# An antibody Fv against a Haloferacales winged helix-turn-helix domain

An arginine closes a helix of this winged helix-turn-helix domain from Haloferacales, just after a pair of leucines. The binding site runs along that helix and across the neighbouring loops and strands. All structures and mutation effects described here come from computation, not measurement.

Target sequence: MYNPTNRSLGPLSGDAYEILLTAIEPSEGIAPEKALGNLREEGFSDGDAEFAIERLLLRGYLYEVDGELFITERAGSSSE

Starting Fv: VH: QVQLQESGPGLVKPSETLSLTCTVSGGSSSLSDVRWGWIRQPPGKGLEWIGSITDDGITFYNPSLKSRVTISVDTSKNQFSLKMNSMTAADTAVYYCAREQLLVIFSLGIIALNALDYWGQGTLVTVSS VL: QSALTQPPSVSGAPGQRVAISCTGSSANIGGRSSVHWYQQLPRTAPKLLIYGGSNRPSGVPDRFSGSQSGTSASLVITGLQPEDEADYFCQSYLGGPNYIVFGTGTKVTVL

A model of the two together, with the target as the first chain:
């Protein structure tokens, strides 16, 4: 029986997260179009880029304020 | 459609741990691409979000409750669970489970809507000696 | 805890218009479509009524409408019906989708 306590991001979303970590300034937002553009420059298809960002939002690695995306700051909790 | 059903004891003694389970049914709904939440409502009072979980175990907790709450998921049973330690009379409430729907619309710049679109019927938990 | 503020009660006769305010701050209601509304009929679970500020799920009558601006949101019920007598809660979030906050609740009474 497979029973993980927490799961990491999949390869697609994990790669997207690392790319966005370099593209987004600490405590500053990025427009969704620019985030998608950064992923496409790294070889993501349009569909894969959107899917990756949706997964990052779902899993709390990103959040959105006023139409801009932000990297979630880690506090050592499992809520990211 | 999607249905949620809470189960667990209706009476808990002070200082003990509450344990509740929510069973998700209704056929076509995927456990992925949404979060699953616990909300409580003291009698005659308002709603308080406790926390949420994804199907792969990522948790999100109300900061005021985080130190005593654990949420878990068992995808093989289509269930997710709440444990809350150190119960007191102030924790007497109706406890609901709910589906937390995420919506992202890139072309409009609208990102993530954490709306609770399906709710269980709720279960009253009384904390009394 | 940072509850969103709602009036405790509003009332109206059948056919009238009532409005329910939901007041927050820049930390939770940020002027985008992130406010949701729930209807809770007596002794039942809440039901999603309005999402994303102004959108109605299938099955919700068009006499229910929502709007938001700045740090406030509003739910309007036109053509008030006896079955609309319920508690109404707004909901927003803090820090993106990671923290859900509810309003204090408004009891609507139909006279």

Numbering is sequential along each chain. Antibody residues are labelled heavy or light, and unlabelled residues belong to the target.

## The helix face and adjoining strand

The first mutant, heavy Phe106Trp with light Gly31Ser and Ile100Gln, is predicted to strengthen binding and becomes the working design. In CDR-H3, heavy Phe106 lies against Leu36, Glu50 and Ile53. The larger tryptophan also reaches Pro32 and Glu54, hydrogen bonding to the latter. Neither light mutation makes lasting contact, although light Tyr93 gains a bond to the Glu64 backbone. Tryptophan is the likeliest contributor, but it is not tested alone.

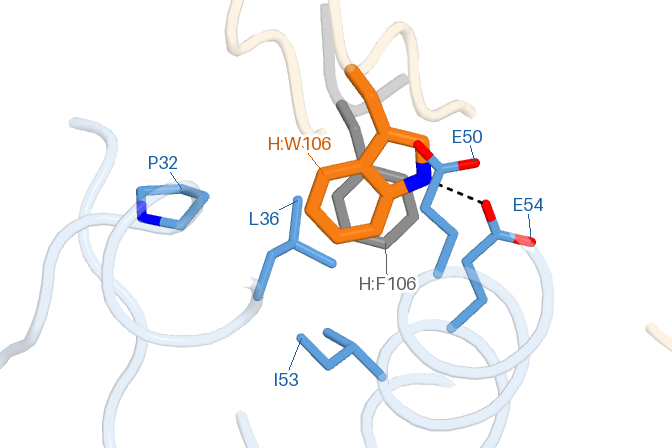
Heavy Phe106Trp beside Pro32, Leu36, Glu50, Ile53 and Glu54, with the old side chain gray, the new one orange and target residues blue. Here and below, any dashes link polar atoms that lie close in one sampled model; a bond that most other predictions lack is treated as absent in the text.

Combining heavy Tyr61Glu and Leu113Ile with light Tyr93Phe weakens predicted binding. Without its hydroxyl, light residue 93 in CDR-L3 no longer hydrogen bonds to Glu64. Heavy residue 113 loses Leu57, heavy residue 61 stays off the target, and the pose moves. Either loss could contribute.

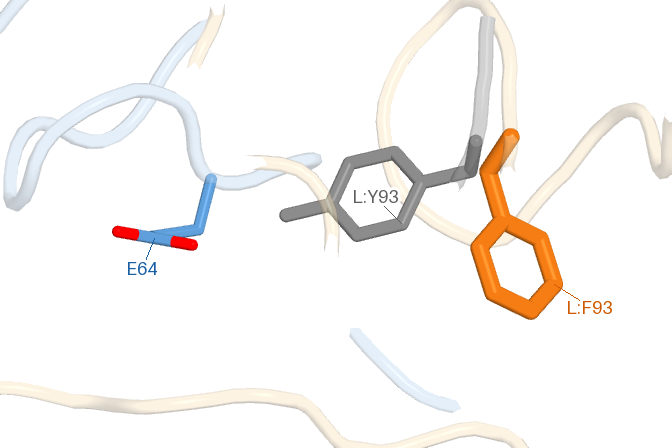
Light Tyr93Phe near Glu64.

## The helix end and following loop

Heavy Arg35Tyr with light Gly95Asn is predicted to strengthen binding, and both are carried forward. The CDR-H1 arginine bonds to the backbone of Leu57 and Leu58, whereas tyrosine keeps only the Leu57 bond. Light Asn95 grazes Tyr63 and Val65. The Fv settles differently, letting heavy Thr54 bond to the Arg59 backbone and heavy Asp56 to Ser8, which may explain the gain.

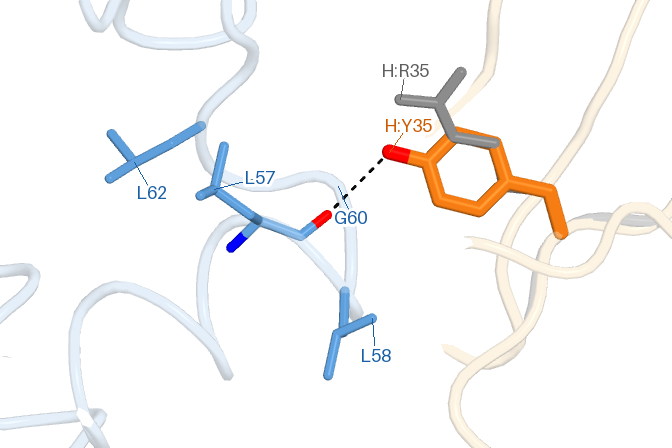
Heavy Arg35Tyr with Leu57, Leu58, Gly60 and Leu62, the old binder overlaid on the new pose.

A large loss of predicted binding follows heavy Asp56Phe, Ile58Gln and Gly109Asn. In CDR-H2 of the working design, heavy Asp56 forms a salt bridge with Arg59 and heavy Ile58 covers Gly60 and Tyr61, while heavy Gly109 only skims Gly67. The mutant cannot be placed reliably, so its contacts are unknown. Losing the charge pair and nonpolar packing together is a plausible cause.

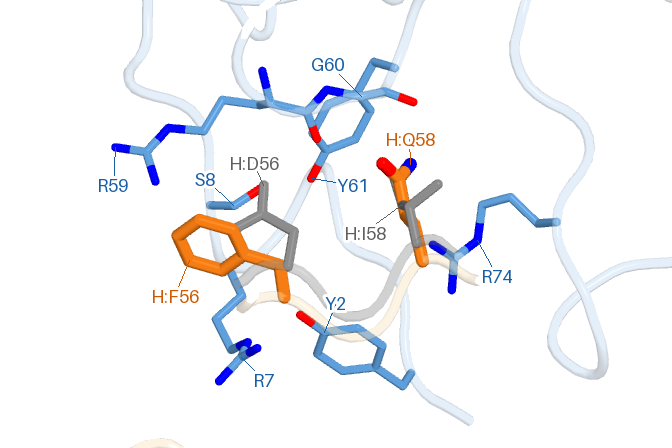
Heavy Asp56Phe and Ile58Gln near Arg7, Ser8, Arg59, Gly60, Tyr61 and Arg74.

Heavy Ile58Lys with light Asn95His is also predicted to weaken binding greatly. Again, no dependable pose emerges. Lysine would bring positive charge near Arg59 and Arg74, and histidine would add bulk beside Tyr63 and Val65, but their effects cannot be separated.

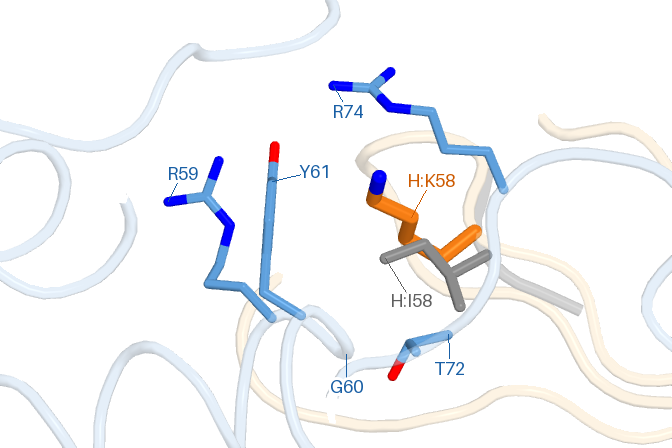
Heavy Ile58Lys near Arg59, Gly60, Tyr61, Thr72 and Arg74.

## The strands and the helix flank

The mutant carrying heavy Gly57Phe, heavy Thr59Val and light Pro97Asn is predicted to weaken binding. Neither heavy position engages the target before or after. Light Pro97 rests on Tyr63, whereas asparagine merely brushes Tyr63 and Glu64. Losing that ring-to-ring packing may matter, as may replacing a flexible glycine in CDR-H2.

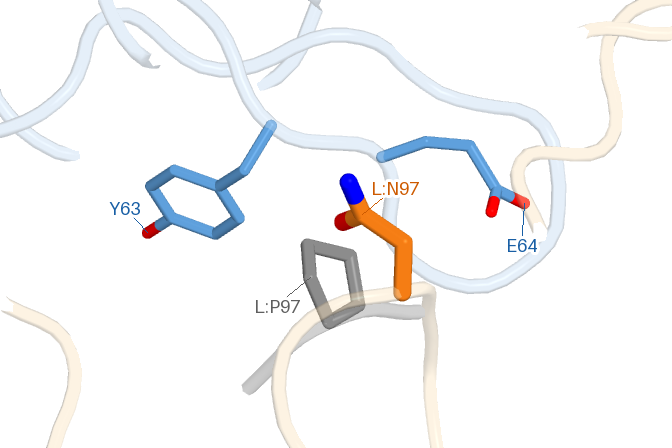
Light Pro97Asn beside Tyr63 and Glu64, the old binder overlaid on the new pose.

On its own, heavy Ile110Leu is predicted to strengthen binding, and it joins the working design. This CDR-H3 residue keeps Pro32 and Leu69 while exchanging Leu57 for Glu64. Heavy Ile58 also reaches Arg74. Because the two side chains are equal in size and both nonpolar, the gain probably reflects shape.

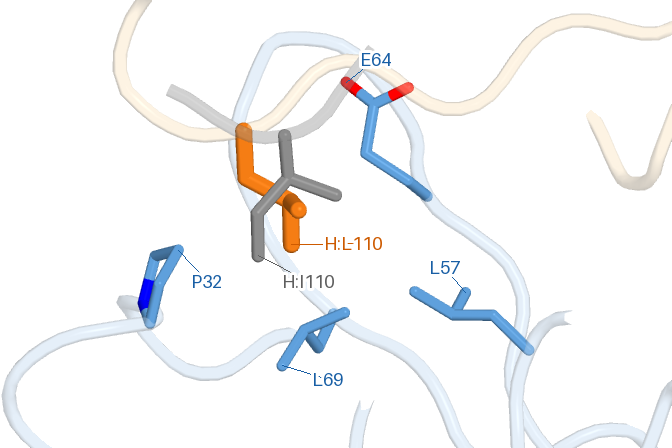
Heavy Ile110Leu among Pro32, Leu57, Glu64 and Leu69.

## The arginines of the helix and their neighbours

Heavy Val34Tyr leaves predicted binding essentially unchanged and is not kept. Valine only just reaches Leu58, and tyrosine finds no lasting partner, suggesting that this side chain lies outside the interface.

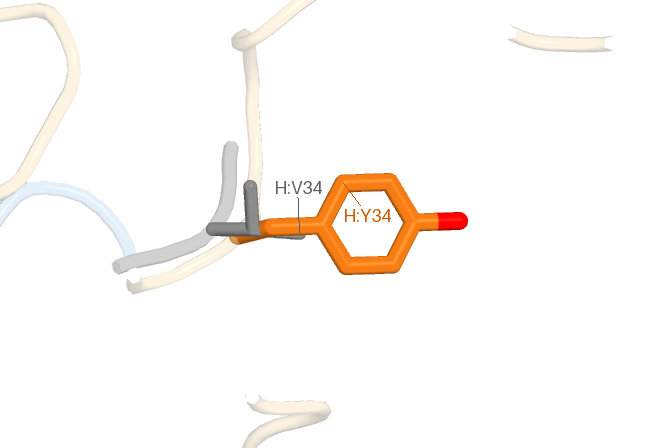
Heavy Val34Tyr, with no target residue close enough to draw.

Predicted binding weakens when the reversion heavy Tyr35Arg is paired with heavy Thr54Val. Arginine regains its bond to the Leu58 backbone, but valine has no hydroxyl to offer the Arg59 backbone. As the pose changes, heavy Asp56 lets go of Tyr61 and heavy Ile58 of Gly60. The result suggests that heavy Tyr35 and Thr54 help seat CDR-H2, without showing which matters more.

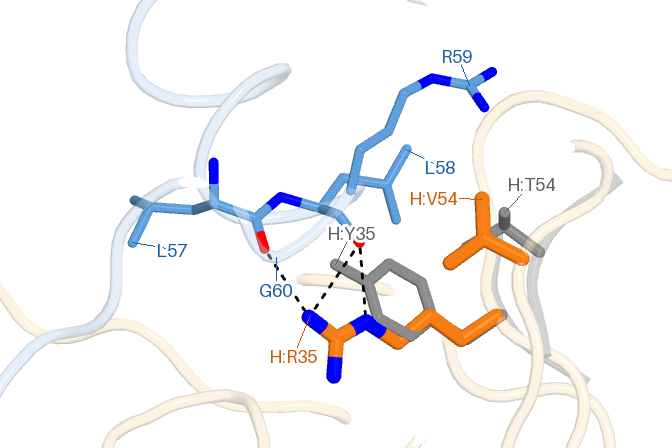
Heavy Tyr35Arg and Thr54Val with Leu57, Leu58, Arg59 and Gly60, the old binder overlaid on the new pose.

The single mutation heavy Asp56Glu is predicted to weaken binding. Glutamate preserves the Arg59 salt bridge and the Tyr61 hydrogen bond, while heavy Ile58 loses Arg74. These contacts hardly explain the decline, though the longer side chain may fit less well.

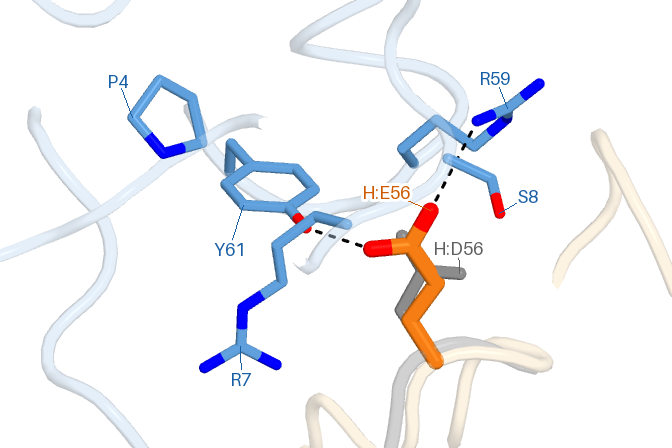
Heavy Asp56Glu near Pro4, Arg7, Ser8, Arg59 and Tyr61.

With heavy Asp33Trp, predicted binding weakens sharply. The CDR-H1 aspartate forms a salt bridge with Arg55, and tryptophan replaces it with packing against Leu58. Nonpolar contact apparently cannot compensate for the lost charge pair, and the added bulk may also be costly.

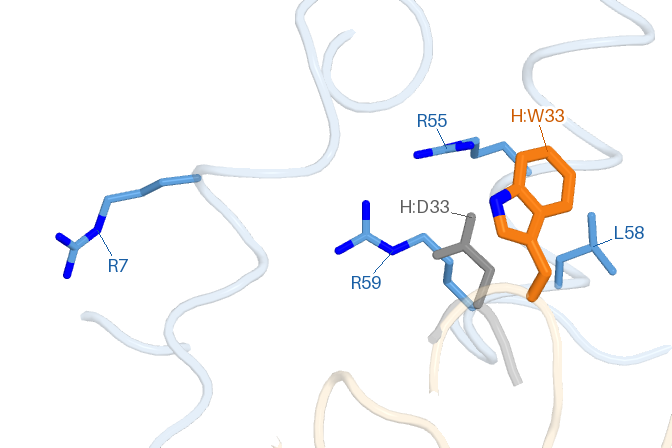
Heavy Asp33Trp near Arg7, Arg55, Leu58 and Arg59.

Heavy Ala112Val makes no appreciable difference to predicted binding, so alanine stays. Both residues touch Leu57. Valine adds packing on Glu64 but gives up the hydrogen bond from its own backbone to that residue, and heavy Leu102 loses Leu57. Gains and losses may cancel.

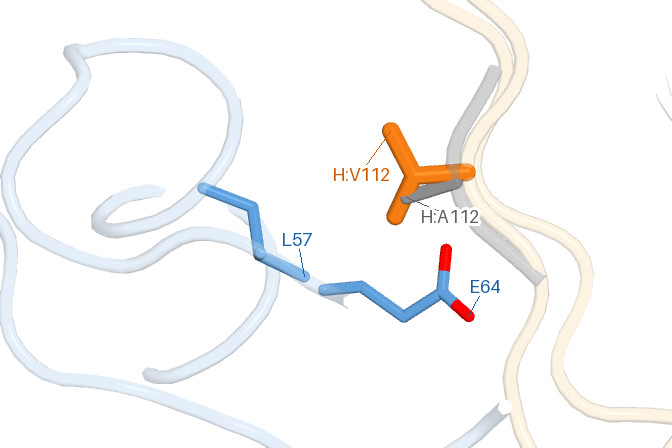
Heavy Ala112Val beside Leu57 and Glu64.

Together, heavy Asp56Ser and Thr59Ser are predicted to weaken binding substantially. Heavy Ser56 offers Arg59 a neutral hydrogen bond in place of the salt bridge and no longer bonds to Tyr61. Heavy residue 59 remains away from the target, so the lost carboxylate is the likelier cause.

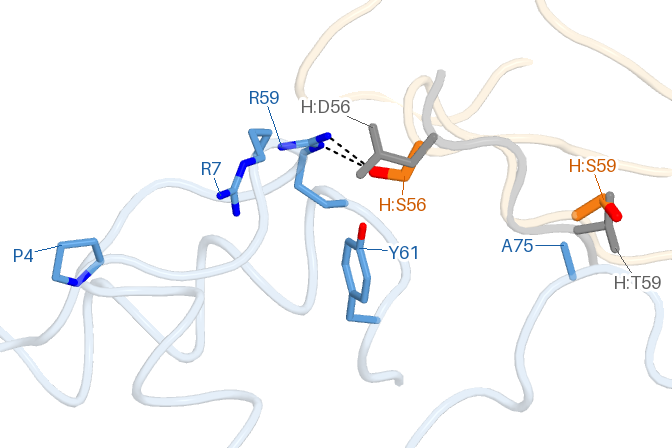
Heavy Asp56Ser and Thr59Ser near Pro4, Arg7, Arg59, Tyr61 and Ala75.

## The strand facing the light chain

Light Asn95Gly with Gly96Asn produces a large drop in predicted binding. Light Asn95 now lies against Val65, which glycine scarcely reaches, and the new light Asn96 meets Tyr63. This modest exchange does not account for so large an effect, and moving the glycine may alter the shapes open to CDR-L3.

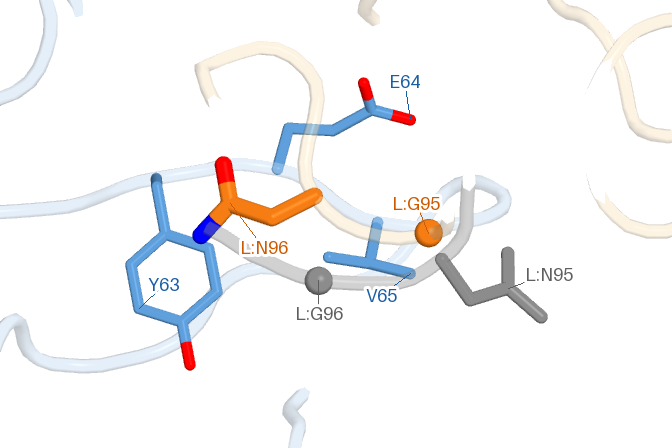
Light Asn95Gly and Gly96Asn beside Tyr63, Glu64 and Val65.

Predicted binding is about the same with light Arg32Gln, which is not adopted. The CDR-L1 arginine makes a salt bridge with Glu64 and bonds to its backbone, while glutamine does neither. This charge pair therefore appears dispensable.

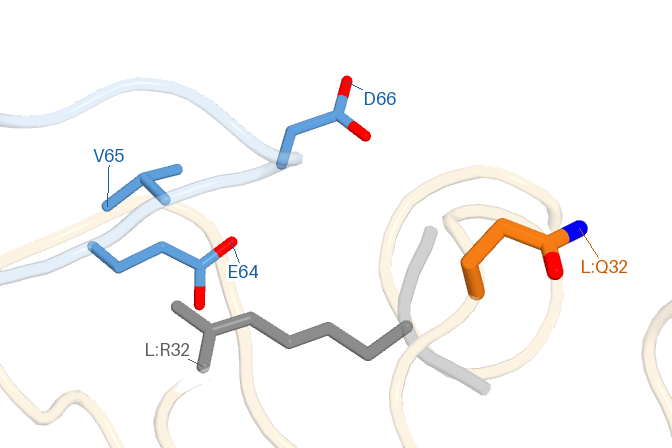
Light Arg32Gln near Glu64, Val65 and Asp66.

## The overall interface

The best design carries heavy Arg35Tyr, Phe106Trp and Ile110Leu with light Gly31Ser, Gly95Asn and Ile100Gln. It is predicted to bind far more strongly than the starting Fv, with moderate confidence in the modelled interface.

Final Fv: VH: QVQLQESGPGLVKPSETLSLTCTVSGGSSSLSDVYWGWIRQPPGKGLEWIGSITDDGITFYNPSLKSRVTISVDTSKNQFSLKMNSMTAADTAVYYCAREQLLVIWSLGLIALNALDYWGQGTLVTVSS VL: QSALTQPPSVSGAPGQRVAISCTGSSANIGSRSSVHWYQQLPRTAPKLLIYGGSNRPSGVPDRFSGSQSGTSASLVITGLQPEDEADYFCQSYLNGPNYQVFGTGTKVTVL

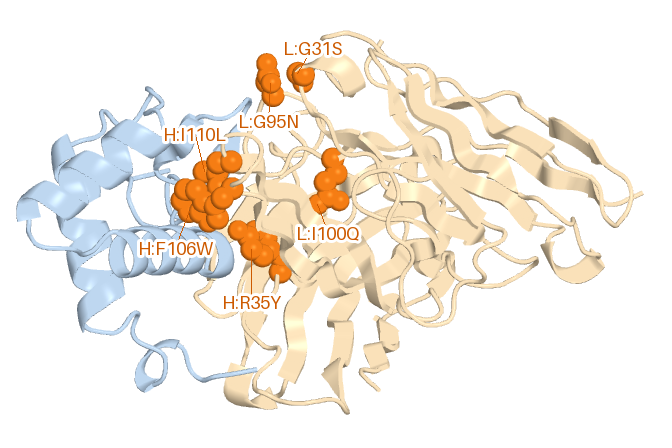
The final complex, with the target pale blue, the binder pale orange and side chains that differ from the start as orange spheres.

The predictions favor short acidic side chains opposite the helix arginines, with heavy Asp33 facing Arg55 and heavy Asp56 facing Arg59. They also favor nonpolar cover from CDR-H3, notably heavy Leu110 against Pro32 and Leu69. Support from combined mutants extends to heavy Trp106 over Leu36 and Ile53, heavy Tyr35 and Thr54 bonding to the backbone at the helix end, and heavy Ile58 on Gly60 and Tyr61. On the same footing, light Asn95 suits Val65 and light Pro97 suits Tyr63.

Changes to avoid, on these predictions, are removing either acid, lengthening heavy Asp56 and, less certainly, making heavy residue 58 polar, taking the hydroxyl from light Tyr93 or moving the CDR-L3 glycine. Extra bulk at heavy 34 or 112 brings no computed benefit, and Glu64 does not appear to need a positively charged partner.